Client: My target is an XRE family transcriptional regulator from Chloroflexota, possibly just one domain of it: MIRLRVKEVAEAHGLNMSQLSRRSDVSFSTVKRLWRNPHRSASTEILEKLAAAIGVSIHDLIEELPDP

The starting binder is a nanobody: QLQLVETGGGLVKPGGSLRLSCVVSGFPLSTYSMAWVRQAPGKELEWVSSIIAKYGFIYYEDSVKGRFTISTDNAKNTLYLQMSSLKPEDTAVYYCARQRFRRREYTRWGQGTQVTVSS

The predicted pose of the binder on its target:
């Protein structure tokens, strides 16, 4: 199963939710939702903005979990 | 039980079109990297295209770009490959597969569907 890792990546680059929202031009409510809920879907447009703001590849914002 | 079932193969002339379908059971395909992979007679498996439907990520092998379109119908848990401008070089068994994220490694396979492009 593939999920988000937005929180982990942003924090590793020194960004909190507010900083990420401002730098990415993604609304705070959207950033908060993706930050808190790693199983939510997101559009490629939103993920591109977040990745650019952090300075990573869009693929770094998602990860594959091991099968149970 | 996990199952991937391909249909839609057949015989077609060069320049023709086919649409392959893969019905997936046992897991929600949109949350995985899903791929089409093909094997021509006497050749190694060749990756064709991948999709991560949940995030809209789509990738193609260079020789099929502009001719093939990968898509999903998430409500029917079905993967598609629309093939157009078919060439004899596209002749192969086409497999639907669950792919490891960012790798050419496959954890679940269908039985395949034969595509033959010939005059």
């Amino acid at each position: 199963m593939i999920r988000l890792r937005v929180k982990e990546v942003a924090e590793a680059h020194g960004l909190n939710m507010s900083q990420l929202s401002r730098r990415s031009d993604v609304s705070f409510s959207t950033v908060k939702r993706l930050w808190r809920n790693p199983h939510r879907s997101a559009s490629t447009e939103i993920l591109e903005k977040l990745a650019a703001a952090i300075g990573v590849s869009i693929h770094d914002l998602i990860e594959e979990l091991p099968d149970p | 039980q996990l199952q991937l079932v391909e249909t839609g193969g057949g015989l077609v002339k060069p320049g023709g079109s086919l649409r392959l379908s893969c019905v997936v059971s046992g897991f929600p395909l949109s949350t995985y990297s899903m791929a089409w992979v093909r094997q021509a007679p006497g050749k190694e498996l060749e990756w064709v295209s991948s999709i991560i439907a949940k995030y809209g990520f789509i990738y193609y092998e260079d020789s099929v770009k502009g001719r093939f379109t990968i898509s999903t119908d998430n409500a029917k848990n079905t993967l598609y490959l629309q093939m157009s401008s078919l060439k004899p070089e596209d002749t192969a068994v086409y497999y639907c597969a669950r792919q490891r994220f960012r790798r050419r490694e496959y954890t679940r396979w269908g039985q395949g569907t034969q595509v033959t492009v010939s005059s």

How does it sit on the target?

Consultant: All the structures and outcomes here are computed predictions, not laboratory measurements. Numbering runs sequentially along each chain rather than by an antibody scheme.

In the binder's CDR1 loop, Thr31 and Tyr32 meet target Ile2 and Met1. In CDR2, Tyr55 and Phe57 cover a largely hydrophobic patch that includes target Leu4, Leu47, Ile58 and Ile62. In CDR3, Phe101 lies against target Ile2, His59, Ile62 and Glu64, while Arg98 and Arg102 form salt bridges with target Asp67 and Asp60, respectively.

Client: Take that as the parent sequence. With proline in place of Ser33 and serine in place of Arg100, should we expect the binder to improve?

Consultant: No, expect a steep decline. The original residues only graze target Ile2 and Glu64, and the variant cannot be placed reliably on the target. Proline may distort the CDR1 backbone, but the effects of the two mutations cannot be separated.

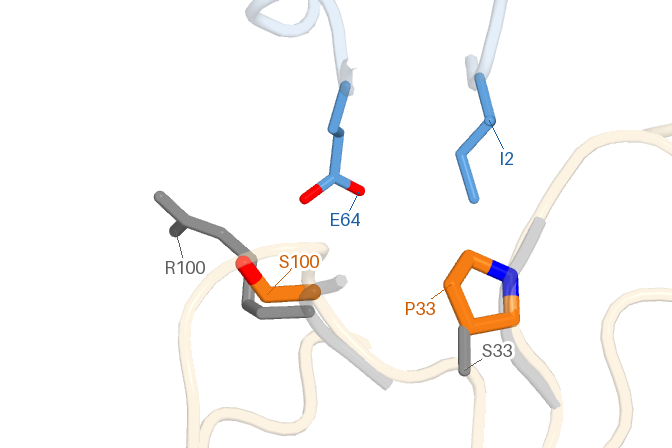
Proline in place of Ser33 and serine in place of Arg100, overlaid on the parent's pose near target Ile2 and Glu64, with old side chains gray, new ones orange and target residues blue. These views use one predicted model apiece and draw its polar contacts as dashes; a bond that most other predictions lack is treated as absent in the text.

Client: What is the predicted consequence for binding of methionine in place of Ser33?

Consultant: Enhanced binding is predicted, so this variant becomes the parent sequence. Like serine, methionine only brushes target Ile2, and the contacts do not explain the gain.

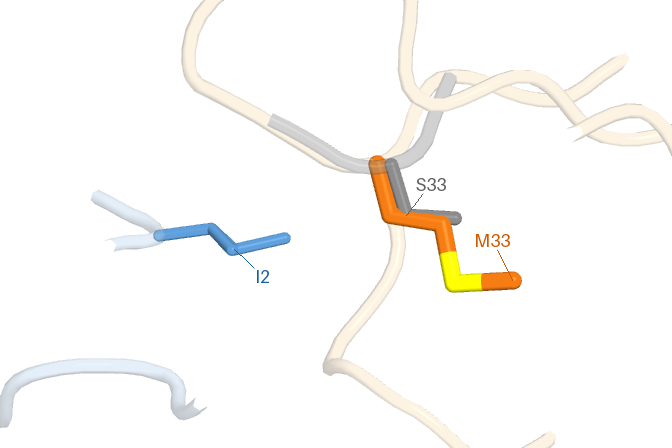
Methionine in place of Ser33, near target Ile2.

Client: How does threonine in place of Lys54 stack up against the parent sequence?

Consultant: Behind it on predicted binding, so lysine stays. Threonine still touches target Ser41, but lacks lysine's hydrogen bond to the backbone of target His39, probably because it is too short. Binder Tyr55 also loses a backbone hydrogen bond to target Thr44.

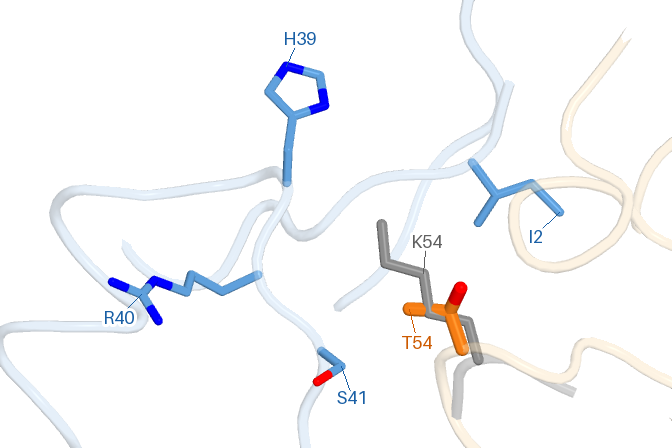
Threonine in place of Lys54, near target His39, Arg40 and Ser41.

Client: Is a variant with isoleucine in place of Lys54 and threonine in place of Arg103 predicted to bind more strongly?

Consultant: Yes, stronger binding is predicted, and both mutations carry forward. Isoleucine also gives up the bond to target His39 and rests against Ser41, but now binder Tyr55 gains a hydrogen bond to the backbone of target Leu4. Neither residue at binder position 103, in CDR3, makes a lasting target contact. That makes isoleucine a plausible contributor, though this variant does not isolate it.

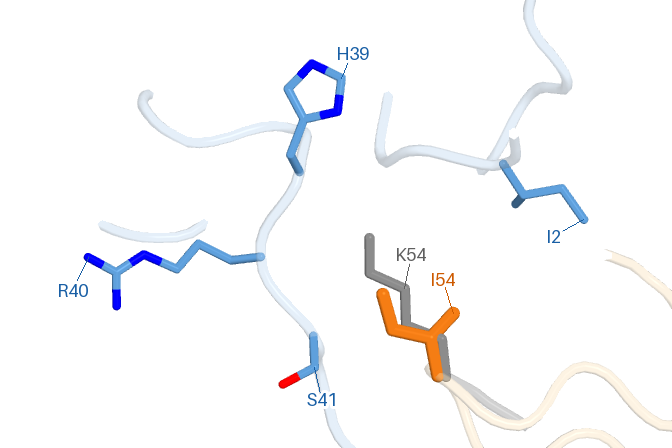
Isoleucine in place of Lys54, near target His39, Arg40 and Ser41.

Client: If we put leucine in place of Phe57, should we expect an improvement?

Consultant: Yes, improvement is expected, and leucine joins the parent sequence. Phenylalanine touches target Thr44, Leu47, Ile58, His59 and Ile62, whereas leucine keeps only Ile58. However, binder Ile54 gains a hydrogen bond between its backbone and that of target Ala42. A smaller side chain may let CDR2 settle where the backbones can pair.

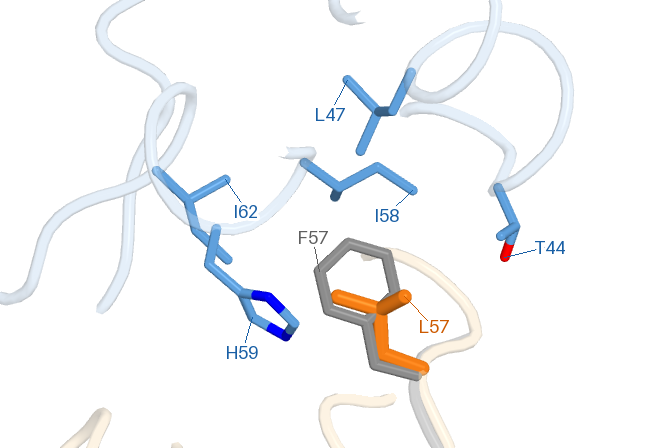
Leucine in place of Phe57, with target Thr44, Leu47, Ile58, His59 and Ile62.

Client: Summarise the predicted effect of leucine in place of Gly56.

Consultant: Reduced binding is expected, so glycine stays. This position keeps its backbone hydrogen bond to target Thr44, but binder Ile54 and Tyr55 lose their backbone pairing with target Ala42 and Thr44, and binder Thr31 loses contact with target Met1. Glycine, having no side chain, may allow a turn or close approach that leucine hinders.

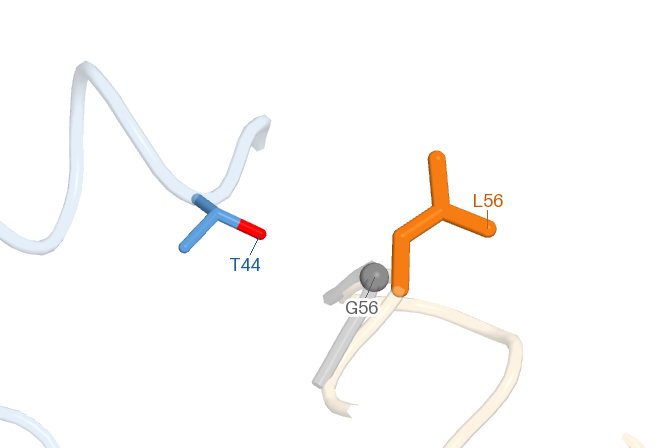
Leucine in place of Gly56, beside target Thr44.

Client: How does methionine in place of Thr31 compare with the parent sequence?

Consultant: Roughly level in the predictions, and threonine is retained. Both residues lie against target Met1 and form a backbone hydrogen bond with target Ile2. That bond uses no side-chain atoms, which may explain the tolerance.

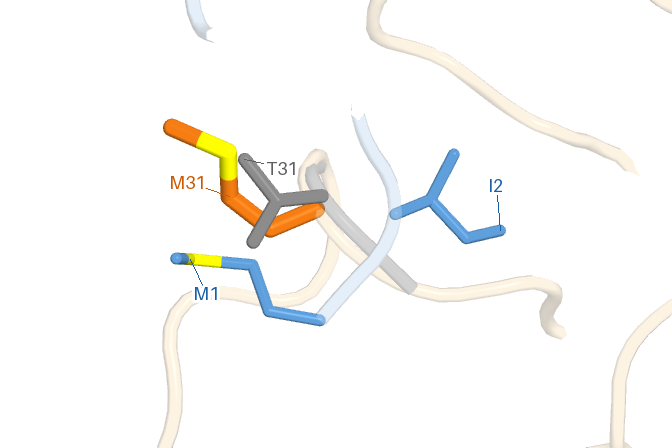
Methionine in place of Thr31, beside target Met1 and Ile2.

Client: Is the variant with threonine in place of Ile54 predicted to bind more strongly?

Consultant: No, it is predicted to bind more weakly, so isoleucine remains. Contact with target Ser41 survives, and binder Tyr55 now touches it too, but the backbone pairing with target Ala42 and Thr44 is lost. Threonine trails both lysine and isoleucine here, suggesting that a larger nonpolar portion helps seat the loop.

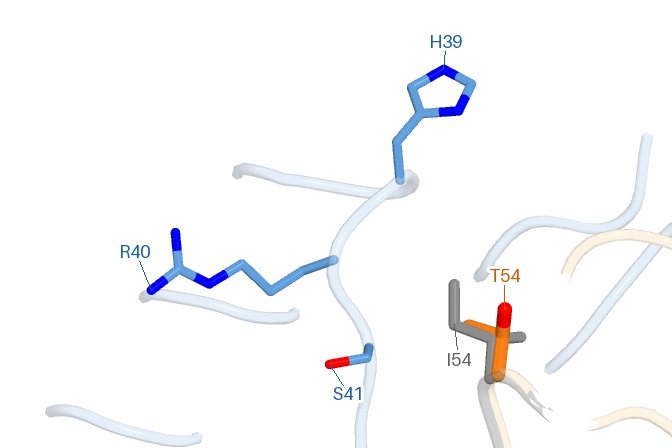
Threonine in place of Ile54, near target His39, Arg40 and Ser41.

Client: Should we expect tyrosine in place of Leu57 to improve the binder?

Consultant: No, expect a decline, and keep leucine. Tyrosine recovers phenylalanine's broad contacts and adds a hydrogen bond to the backbone of target Ile58, while binder Tyr55 picks up target Ser41. Yet the backbone pairing with target Ala42 and Thr44 disappears. Both aromatic residues rank below leucine, so a ring here may cost more in loop fit than it earns in contact.

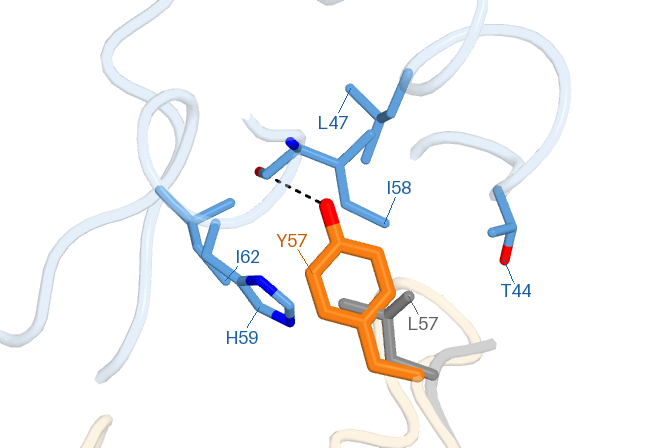
Tyrosine in place of Leu57, with target Thr44, Leu47, Ile58, His59 and Ile62.

Client: What happens to predicted binding with isoleucine in place of Tyr55 and leucine in place of Phe101?

Consultant: Greatly reduced binding is predicted, and neither mutation is kept. Tyrosine spans target Ile2, Arg3, Leu4, Leu47 and Ile62; isoleucine reaches only the last two and cannot supply the hydrogen bond to Leu4. Leucine loses phenylalanine's contacts with target Ile2 and His59, and binder Arg102 loses its salt bridge with target Asp60. Both rings seem to bridge separate target segments, but neither mutation can take the blame alone.

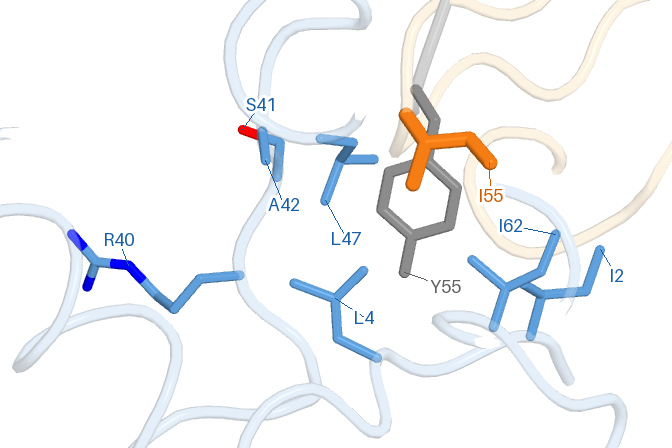
Isoleucine in place of Tyr55, with target Ile2, Leu4, Leu47 and Ile62.

Client: Where does glycine in place of Arg98 stand against the parent sequence?

Consultant: Far behind it on predicted binding, so arginine stays. Glycine makes no steady contact, and the salt bridge with target Asp67 is gone. Binder Arg102 also lets go of target His59 and Asp60, and binder Tyr55 loses its backbone pairing with target Thr44. The arginine may both supply a complementary charge and hold CDR3 in position.

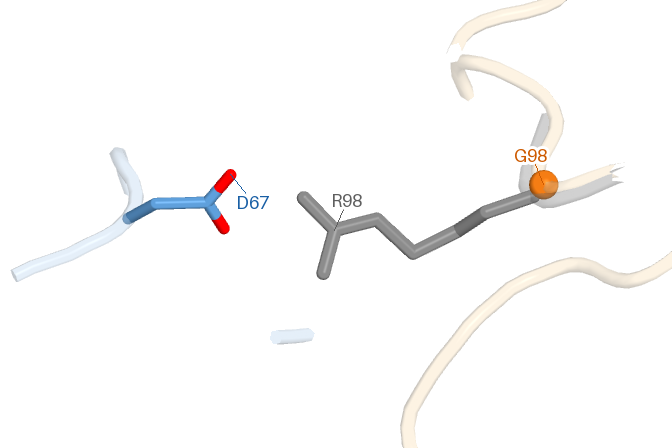
Glycine in place of Arg98, near target Asp67.

Client: Is histidine in place of Arg100 predicted to strengthen binding?

Consultant: No, weaker binding is predicted, and the parent sequence stands. Histidine rests against target Glu64, which arginine only skims. Meanwhile binder Arg102 trades its salt bridge with target Asp60 for hydrogen bonds to the backbone of target His59 and Ile62. The new contacts apparently do not make up for that charge pair.

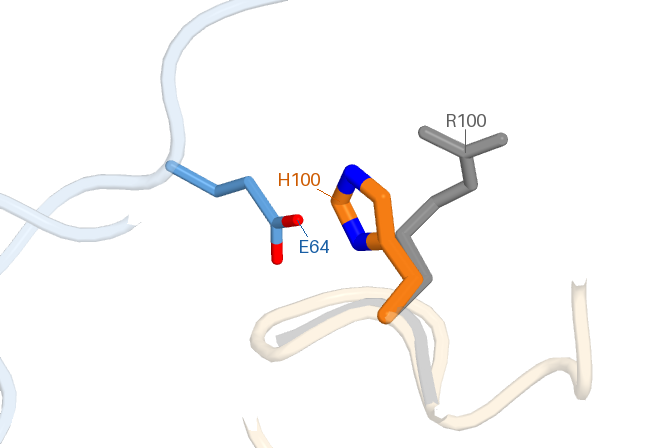
Histidine in place of Arg100, beside target Glu64.

Client: If we introduce isoleucine in place of Phe101, should we expect a better binder?

Consultant: No, a decline is expected, so phenylalanine stays. Isoleucine still touches target His59, Ile62 and Glu64, but misses Ile2 and Glu63. Binder Tyr32 shifts from target Met1 to Glu64 and Leu65, while binder Thr31 and Ile52 lose their hold on target Ile2. The broad ring may help keep the binder against the target's first strand.

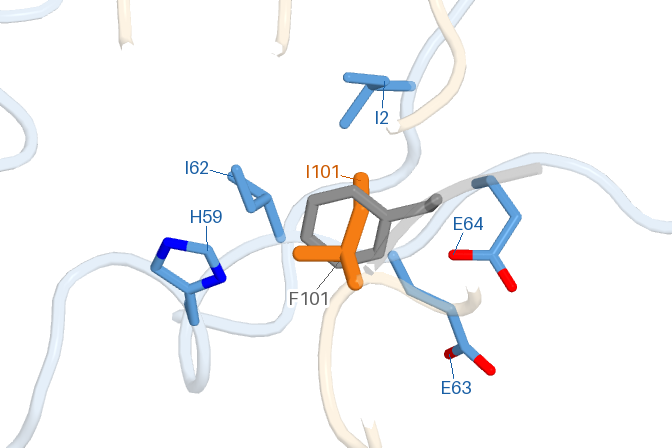
Isoleucine in place of Phe101, with target Ile2, His59, Ile62, Glu63 and Glu64.

Client: Sum up the expected consequence of valine in place of Tyr55.

Consultant: Sharply reduced binding is predicted, so tyrosine remains. Valine touches target Leu47 and Ile62, but loses the strand from Ile2 to Leu4 and the hydrogen bonds to Leu4 and Thr44. Binder Leu57 also leaves target Ile58, although binder Ile54 gains contact with target Arg40. Hydrophobicity alone seems insufficient without tyrosine's reach and perhaps its hydroxyl.

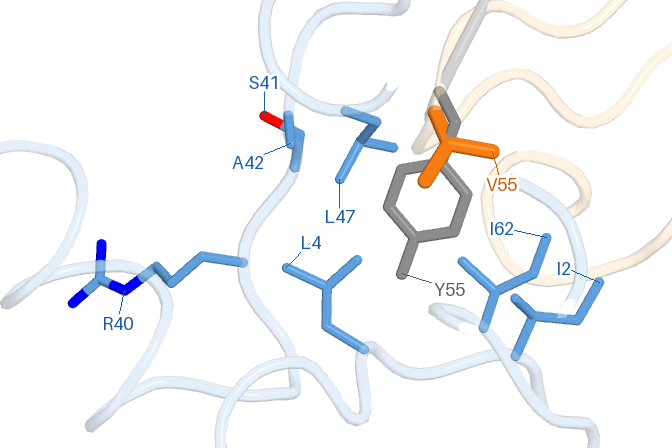
Valine in place of Tyr55, with target Ile2, Leu4, Leu47 and Ile62.

Client: How does a variant with glutamine in place of Ile54 and glutamate in place of Tyr55 stack up?

Consultant: Far behind the parent sequence in the predictions, and neither mutation carries forward. No reliable bound arrangement emerges, so the new contacts are unknown. Putting a charge where tyrosine meets target Leu4, Leu47 and Ile62 is probably costly, but glutamine may contribute too.

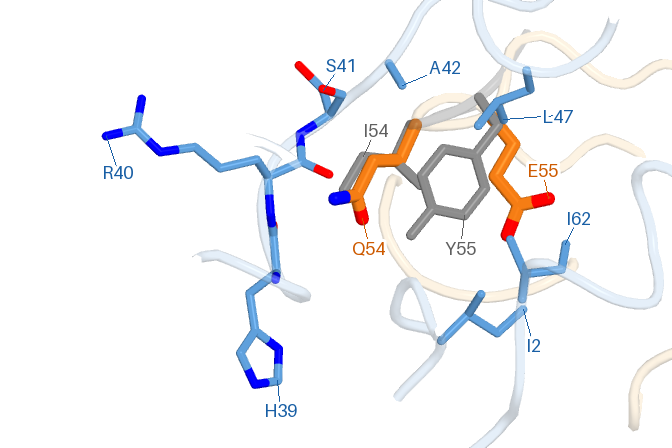
Glutamine in place of Ile54 and glutamate in place of Tyr55, overlaid on the parent's pose near target Ser41, Ala42, Leu47 and Ile62.

Client: Is the variant with tyrosine in place of Arg98 predicted to bind more strongly?

Consultant: No, it is predicted to bind much more weakly, so arginine is kept. Tyrosine hydrogen-bonds to target Glu64 and Asp67 and touches Pro68, and binder Arg100 takes over the salt bridge with target Asp67. But binder Arg102 now lies near the like charge of target Arg5, and CDR2 loses its backbone pairing with target Ala42 and Thr44. As with glycine, replacing this arginine seems to unsettle the wider interface.

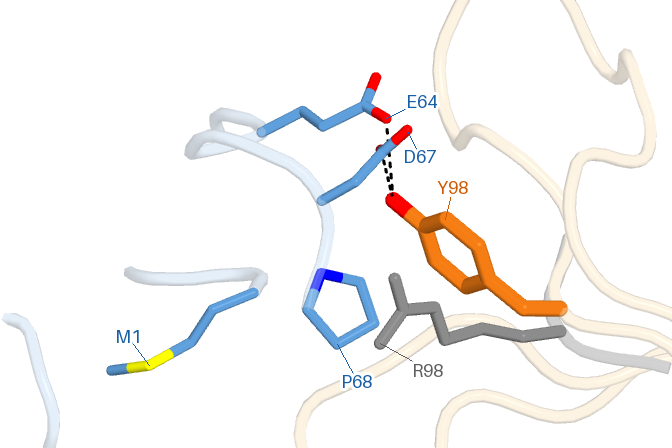
Tyrosine in place of Arg98, with target Met1, Glu64, Asp67 and Pro68.

Client: Which design ranks highest overall?

Consultant: The one with methionine in place of Ser33, isoleucine in place of Lys54, leucine in place of Phe57 and threonine in place of Arg103. It ranks far above the start, and its interface is predicted with confidence: QLQLVETGGGLVKPGGSLRLSCVVSGFPLSTYMMAWVRQAPGKELEWVSSIIAIYGLIYYEDSVKGRFTISTDNAKNTLYLQMSSLKPEDTAVYYCARQRFRTREYTRWGQGTQVTVSS

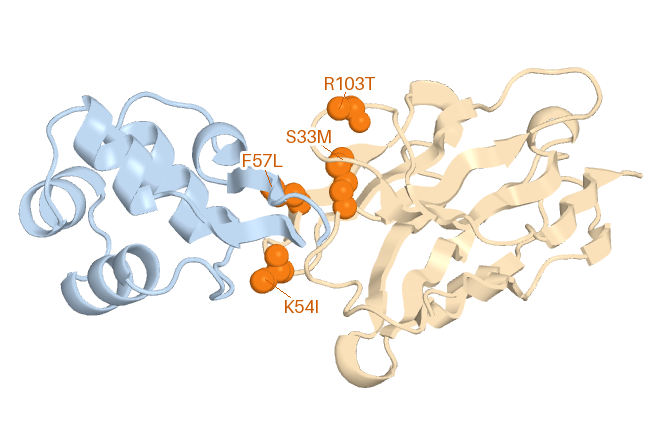
The whole final complex, with the target pale blue, the binder pale orange and side chains that differ from the start as orange spheres.

Client: What does this target want from a binder?

Consultant: The predictions favor two aromatic anchors, binder Tyr55 and Phe101, each reaching from target Ile2 to Ile62. They also favor positive charge at binder Arg98 and Arg102, opposite target Asp67 and Asp60, although Arg102 is supported only indirectly because no variant mutates it.

In CDR2, they favor a nonpolar isoleucine at 54, glycine at 56 and a modestly sized leucine at 57, a combination that appears to let the backbone pair with target Ala42 and Thr44. Methionine is preferred to serine at binder position 33 for unclear reasons, while position 31 accepts threonine or methionine.

On the binder, they argue against shrinking either anchor, replacing Arg98, or introducing threonine at 54, bulk at 56, a ring at 57 or histidine at 100. Extra contacts do not appear to pay when they cost the backbone pairing or a salt bridge.